Substitutions in a minibinder against a MarR family regulator

The surface this binder covered in the models was mostly helical, with arginines, aspartates and a few leucines among its exposed side chains. It belongs to a MarR family transcriptional regulator from Idiomarina, and the sequence used may represent just one domain of that protein.

Target sequence: MSDFSPERELMLLMADVSRLAKRDFDERAKALSLTRAQWSILARLTRCQGVKQSELADLLELKPITLARHIDRLQSGGWVERRADVNDRRVWRLYLTEQAKPVLDQLQALGKETQQRTLRDIDESSRQLLLQALRTMKRNLTA

The binder was an 83-residue miniprotein built around two helices.

Starting sequence: SDKYNENDTPEQAEARKRRLEKKYGEAKEVFKAIEKALSELVAAGKKGSAEYQKAMDEYIAKDQELIDLQDDIEDILNALLYR

In silico complex, binder last:
Amino acid sequence: MSDFSPERELMLLMADVSRLAKRDFDERAKALSLTRAQWSILARLTRCQGVKQSELADLLELKPITLARHIDRLQSGGWVERRADVNDRRVWRLYLTEQAKPVLDQLQALGKETQQRTLRDIDESSRQLLLQALRTMKRNLTA
Amino acid sequence: SDKYNENDTPEQAEARKRRLEKKYGEAKEVFKAIEKALSELVAAGKKGSAEYQKAMDEYIAKDQELIDLQDDIEDILNALLYR
């Protein structure tokens, strides 16, 4: 049916699995009244507090204006704050507030559900091989 | 529903995809209009107004709708590719 090489199929499956995992999590996050843009922002900030707003837009593949709109809403909700960069006051850096901790805990719990569904029936040795391969691929594309 | 149906023939799946693409195009035009309205409200100094808050709610909702439609379209595309 499909005439994909194994390499081409691998690339297509990586993209589709990533999209499907995000979609699975997005459906779960609706219980918290969070859109995909909003939970994506919160999740990324747990690992990179102080990131420039422009850099976060690039990381999430959002137009700058789209990110700014969602940050406005998250800031109004008390979960995210902007601080001016100490060296360039035209640059915003983004931080999570203490008030965000309960929703972040809920997002983490929901994330484990998506993880468990995604990795079901994949044994530990296969997971380790996959992890090593994905780390190598990422290094190839970012070095 | 225009979502992927595993029982569709390829022709039925393609028809669903085309209907979703039309809905996406229509939603995209509404989204552009909201973007323009928000920009005009900011330029008019109305960023704190009730009008701005309503447009902002619509912006966020429409942004999510476009994401959902794109996901629905991609489900069909991938089903057709991997058959």

Every structure here was modeled, and every statement about binding is a prediction drawn from those models, with nothing measured. Each variant carried one substitution in the binder and was compared with the parent, meaning the best design up to that point.

1. Q64R put an arginine in the binder's second helix, where the glutamine had rested against target T35 and hydrogen-bonded to target D26 and the backbone of R36. The substitution was predicted to be deleterious. The model could not place this variant reliably on the target, so there were no new contacts to interpret. A longer, positive side chain may have been hard to accommodate so near target R36.

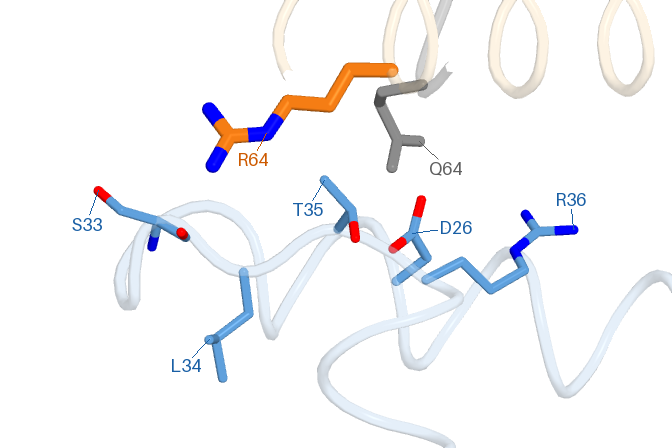
Q64R beside target D26, T35 and R36, with the old side chain in gray, the new one in orange and target residues in blue. The close-ups each come from a single predicted structure, whose polar contacts are dashed; only those that persist from model to model count as bonds in the text.

2. I67N exchanged a hydrophobic side chain, which lay against target R36, for a small polar amide. Predicted affinity fell, and the starting design remained the parent. No trustworthy bound arrangement emerged. An arginine has a stretch of hydrocarbon beneath its charged tip, and isoleucine plausibly covered that stretch better than asparagine could.

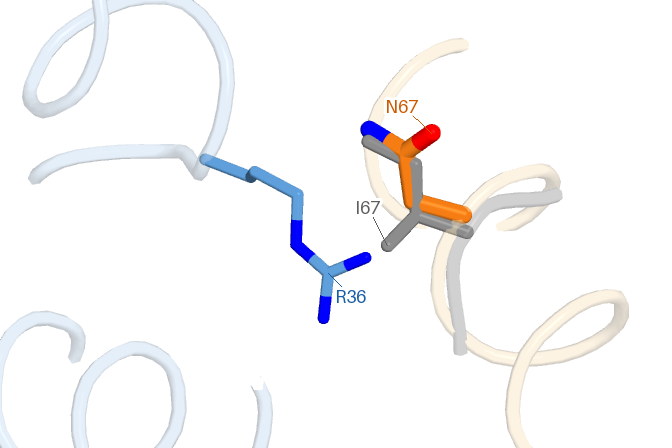
I67N shown with target R36.

3. V42E introduced an acid into the binder's first helix, at a valine that had no consistent contact with the target. Computed binding went up sharply, and this variant became the parent. The glutamate formed a salt bridge with target R69, an arginine that binder L38, M56 and Y59 had already surrounded in the starting design. The likely explanation is that glutamate had both the reach and the charge to complement a positive group lying within the interface.

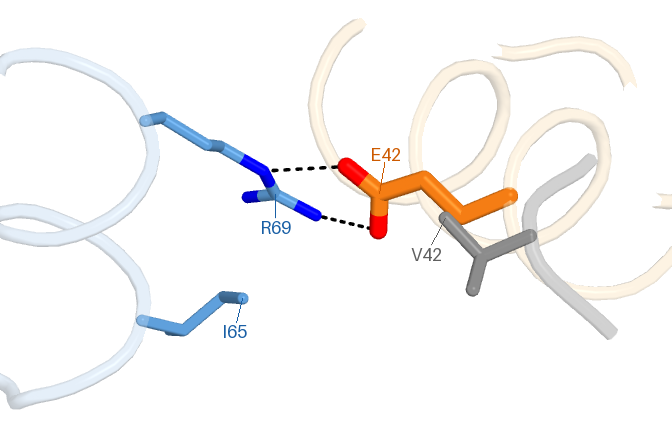
V42E with target I65 and R69.

4. D75H replaced a second-helix aspartate that formed salt bridges with target R19 and R23. The calculation disfavored it. The histidine leaned on R19 but kept neither bridge, and nearby binder D71 lost its own bridge to R19 along with backbone hydrogen bonds to both arginines. Binder Y82 picked up contacts at target L12 and L13, apparently too little to offset the lost charge pairing.

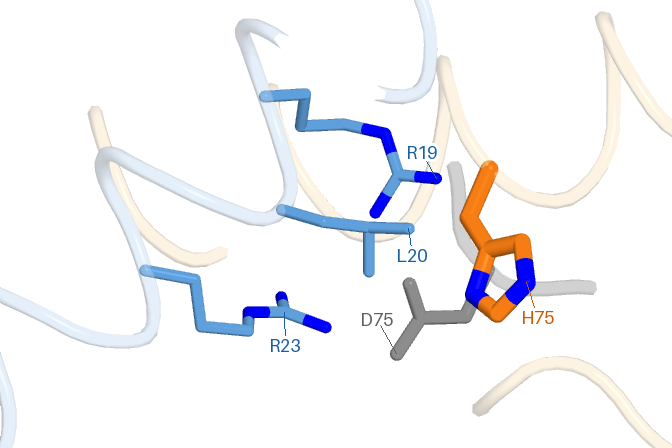
D75H with target R19, L20 and R23.

5. K22R swapped one positive residue for another in the first helix, where the lysine had no lasting contact with the target. The change was predicted to be neutral and was not kept. The arginine found no partner either, as might be expected of a conservative substitution away from the interface.

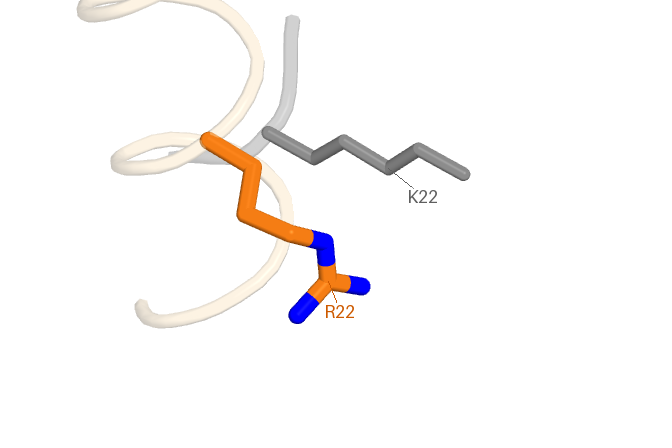
K22R, with no target residue near enough to be drawn.

6. Y59E put a glutamate in place of a second-helix tyrosine that hydrogen-bonded to target T66 and lay against R69. Predicted affinity fell steeply. The glutamate did make a salt bridge with R69, but the tyrosine's contacts disappeared, as did a hydrogen bond from binder S39 to R69. With binder E42 already paired to that arginine, another acid was probably worth much less than the ring and hydroxyl it displaced.

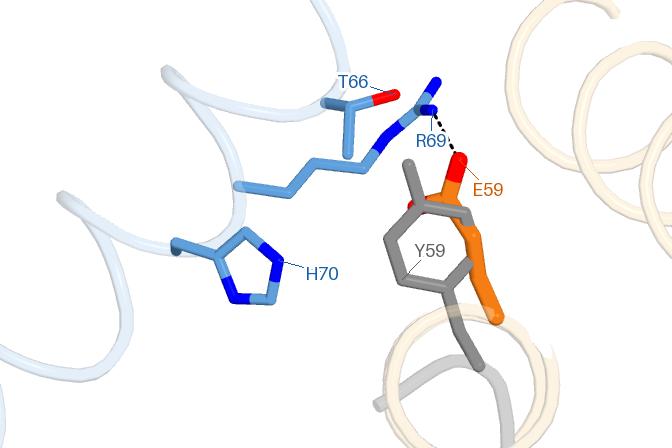
Y59E with target T66, R69 and H70.

7. E42F traded the glutamate that paired with target R69 for a phenylalanine. The predicted effect was strongly negative, and the model settled on no dependable complex. Aromatic rings can stack against arginine, but nothing suggested that this could stand in for the salt bridge here. Loss of the charge, perhaps compounded by the ring's bulk, was the likely cause.

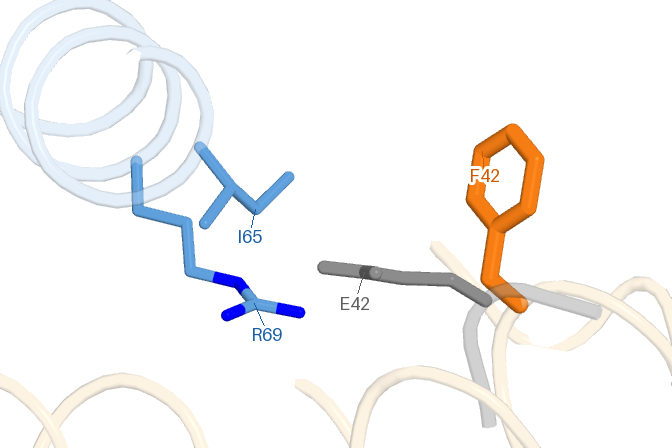
E42F alongside target I65 and R69.

8. Y82M changed the tyrosine at the end of the second helix, which touched target L13 in the parent. It was predicted to be beneficial and was carried forward with V42E. The methionine nestled against both L12 and L13 of the target, and a flexible, nonpolar side chain may simply have fitted these leucines better. Contacts also shifted elsewhere: binder L81 gained a backbone hydrogen bond to target R8, and binder E74 formed a salt bridge with target R19 while binder D71 lost its polar contacts to that residue.

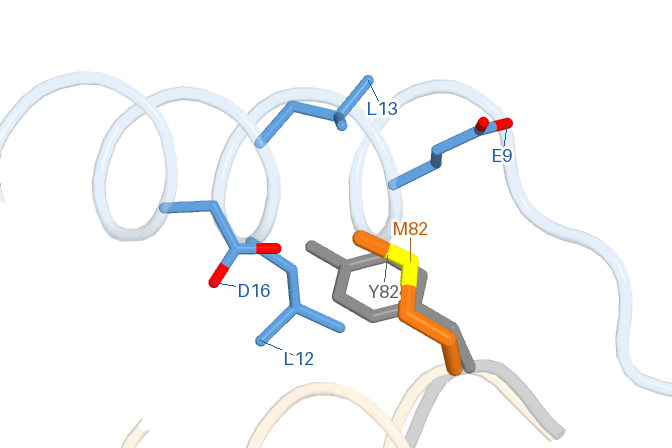
Y82M with target E9, L12, L13 and D16, the old binder superimposed on the new pose.

9. E42W placed tryptophan, the largest side chain, at the position that bridged to target R69. Computed binding went down sharply. The variant's placement on the target was too uncertain for its contacts to be read. Taken with valine and phenylalanine, the result suggested that this site called for a negative charge, and that extra hydrophobic surface was no substitute.

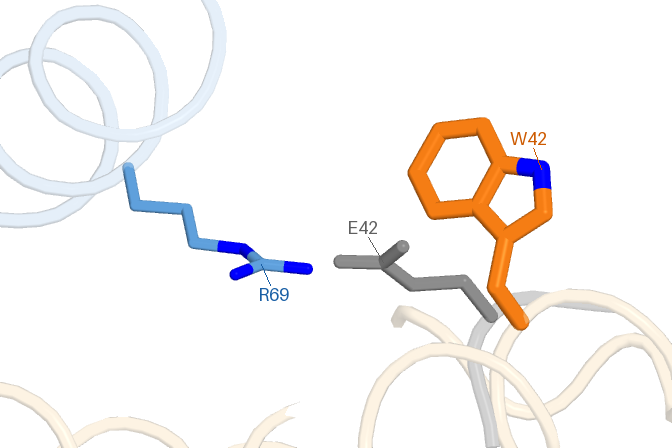
E42W shown with target R69.

10. D71A trimmed a second-helix aspartate that formed a salt bridge with target R36, touched R19 and R23, and sat near the like charge of target D26. The calculation strongly disfavored it. Alanine stayed against R23, with a backbone hydrogen bond, but the bridge to R36 was gone. So were the links from binder E74 to target R19 and from binder L81 to target R8, although binder D68 gained a bridge to target K30. An acid among these arginines seemed to be worth far more than any repulsion from D26 cost.

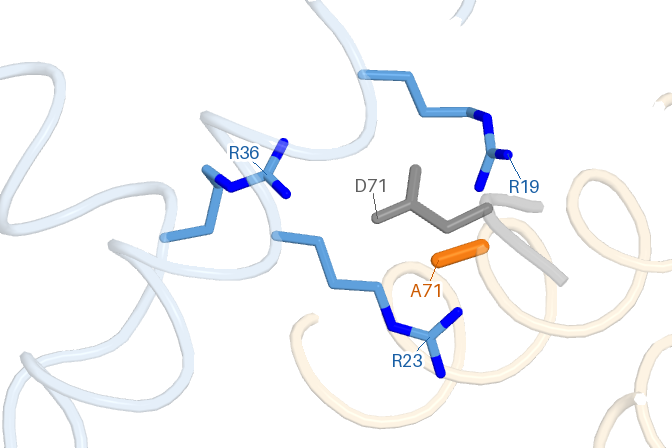
D71A among target R19, R23 and R36.

11. M56E replaced a second-helix methionine that rested on target R69. Predicted affinity was essentially unchanged, and the parent kept its methionine. The glutamate formed a salt bridge with target R73, and binder Y52 gained a hydrogen bond to R69. However, both the new acid and binder E42 now lay near target D72, so attraction may have been canceled by repulsion and lost packing.

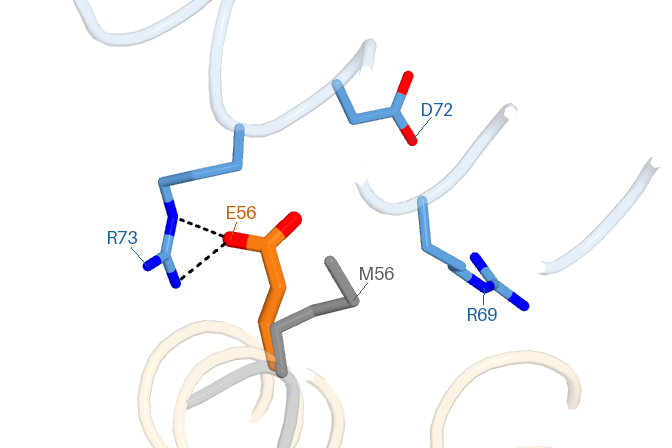
M56E with target R69, D72 and R73.

12. L81P put a proline near the end of the second helix, where the leucine contacted target L12 and made a backbone hydrogen bond to target R8. The predicted effect was negative. Proline held no stable contact, and neighboring binder M82 left target L12 and L13 for F4. Because proline lacks the amide hydrogen that a helix uses, it may have disturbed this last turn as well as removing the leucine's packing.

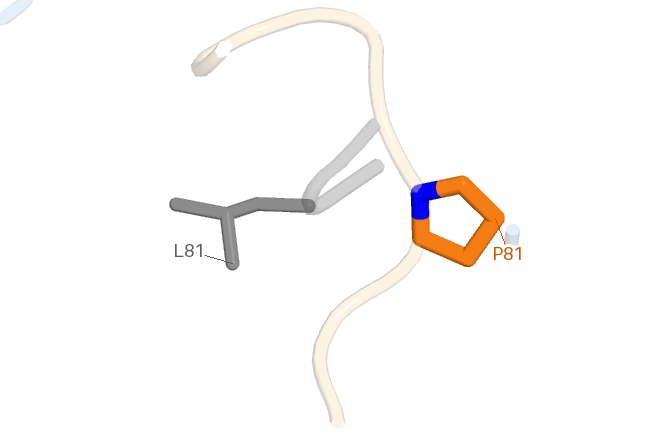
L81P, with the old binder superimposed on the new pose and no target residue close enough to draw.

13. D63H substituted histidine for a second-helix aspartate that hydrogen-bonded to target H70. Predicted affinity rose, and D63H joined V42E and Y82M in the parent. The histidine preserved the hydrogen bond and also pressed against target T66, as binder Y59 now did too. The ring probably filled this spot more completely while still satisfying H70, enough to outweigh binder E42 sitting near target D72.

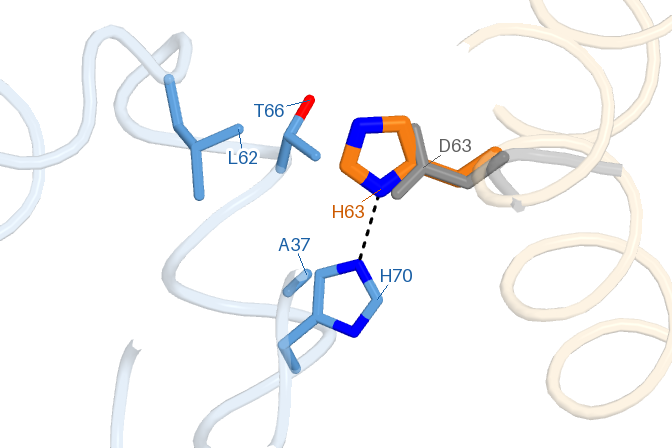
D63H with target A37, L62, T66 and H70.

14. F31R replaced a first-helix phenylalanine that only grazed target T66. It was predicted to be deleterious. The arginine hydrogen-bonded to T66 and binder D71 gained a salt bridge with target R23, but binder Y59 lost its packing against T66 and binder K3 came near the like charge of R23. These mixed changes did not clearly explain the result. Added positive charge facing an arginine-rich surface was one possible cost.

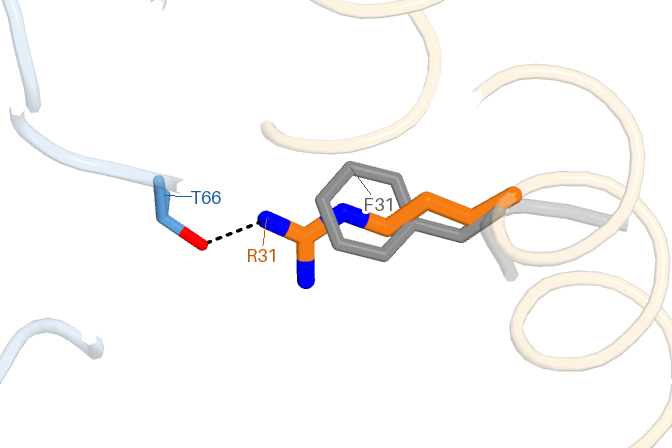
F31R shown with target T66.

15. D68N removed the charge from a second-helix aspartate that lay close to another acid, target D26. Computed binding stayed about level, and the substitution was not retained. The asparagine made only glancing contact with D26. Any repulsion it relieved was presumably mild, and no substantial interaction took its place.

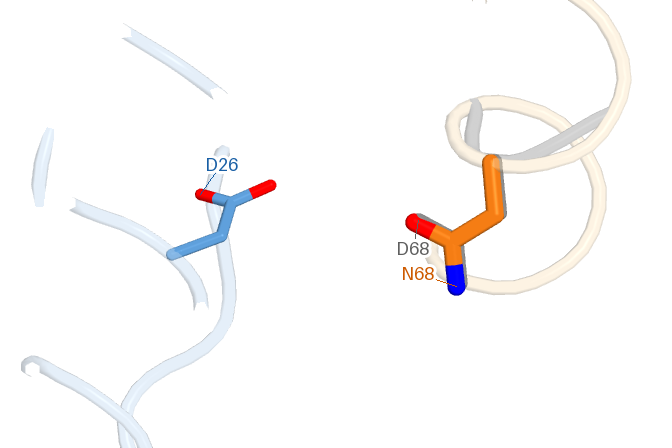
D68N next to target D26.

16. Q53E added a negative charge in the second helix, at a glutamine that just brushed target R73. The predicted effect was neutral, leaving the parent as it was. The glutamate did form a salt bridge with R73. That arginine already had a partner in binder D57, which may be why another acid added so little, much as with M56E.

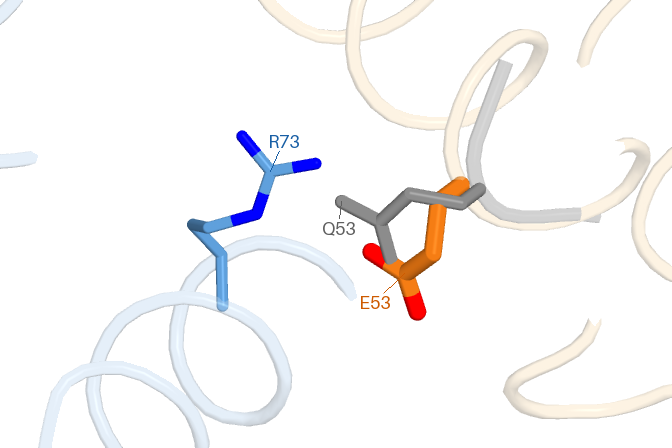
Q53E alongside target R73.

17. Q64H altered the glutamine that, in the current parent, lay against target T35 and hydrogen-bonded to the backbone of R36. The substitution was predicted to be strongly deleterious. Histidine kept both interactions and added packing against R36, while binder D71 rearranged its contacts with target R19 and R23. The contacts did not account for so large a drop, though a rigid ring may have fitted less comfortably than a flexible amide.

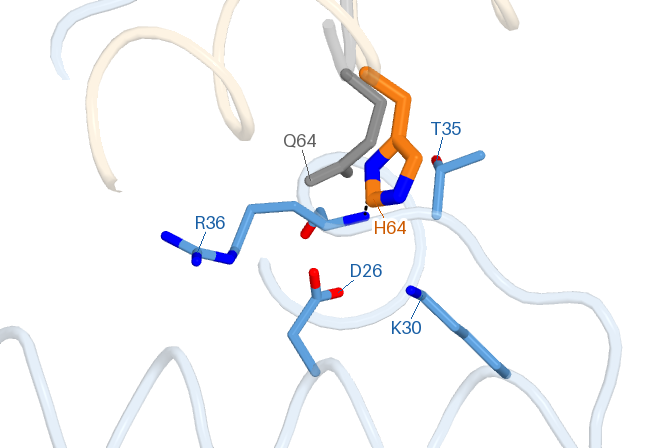
Q64H with target D26, K30, T35 and R36.

18. N78F placed an aromatic ring late in the second helix, where asparagine hydrogen-bonded to target D16. Computed binding went down. The phenylalanine spread across target A15, D16 and R19, but the hydrogen bond was lost, and binder H63 no longer packed against target T66. Covering charged residues with a nonpolar ring, while depriving D16 of a partner, probably cost more than the added surface returned.

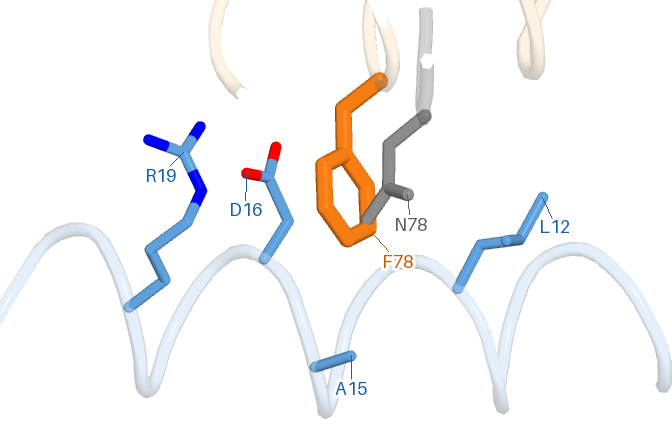
N78F with target L12, A15, D16 and R19.

19. Q64E turned the glutamine beside target T35 and the R36 backbone into an acid of nearly identical shape. The calculation disfavored it, and the parent stood. Glutamate maintained those contacts but brought a negative charge close to target D26, a likely source of repulsion. Since arginine and histidine had also fared worse here, the site appeared to suit a side chain that was both slender and uncharged.

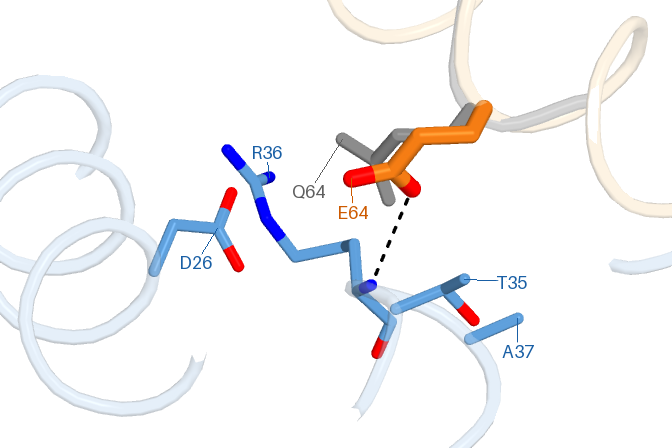
Q64E with target D26, T35, R36 and A37.

The best design overall carried V42E, D63H and Y82M. Its complex was modeled with confidence, and its predicted binding was far better than that of the starting design.

Final sequence: SDKYNENDTPEQAEARKRRLEKKYGEAKEVFKAIEKALSELEAAGKKGSAEYQKAMDEYIAKHQELIDLQDDIEDILNALLMR

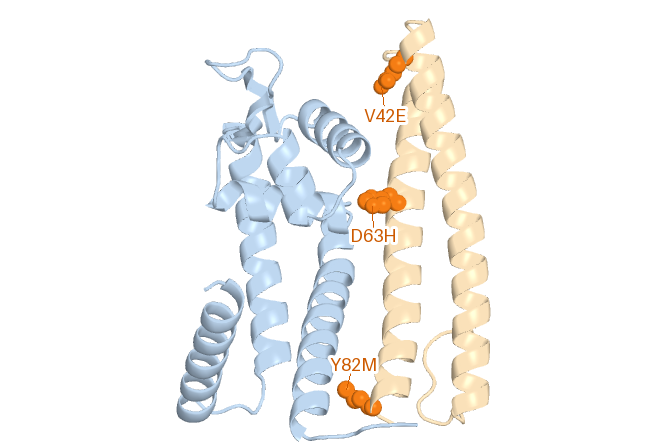
The whole final complex, with the target in pale blue, the binder in pale orange and the side chains that differ from the start as orange spheres.

For this target, the predictions favored a binder that set acids against particular arginines. Binder E42, paired with target R69, gave the largest gain, and the acids at binder positions 71 and 75, facing target R19, R23 and R36, were costly to replace. Further acids at binder positions 53 and 56 brought no benefit near target R73, which already had a partner.

Between these charge pairs, the calculations favored close packing that preserved hydrogen bonds. In the binder, that meant tyrosine at 59 against target T66 and R69, histidine at 63 against T66 and H70, glutamine at 64 beside T35 and R36, and asparagine at 78 opposite D16. Nonpolar side chains were preferred at binder position 67, along target R36, and at 81 and 82, where leucine and methionine covered the patch formed by target L12 and L13.

The binder changes they argued against were aromatic rings at 42 or 78, arginine at 31, proline at 81, and a charged or ring-shaped side chain at 64. They also argued against giving up the tyrosine at 59 for a salt bridge, since the predicted value of a new contact depended on what it replaced.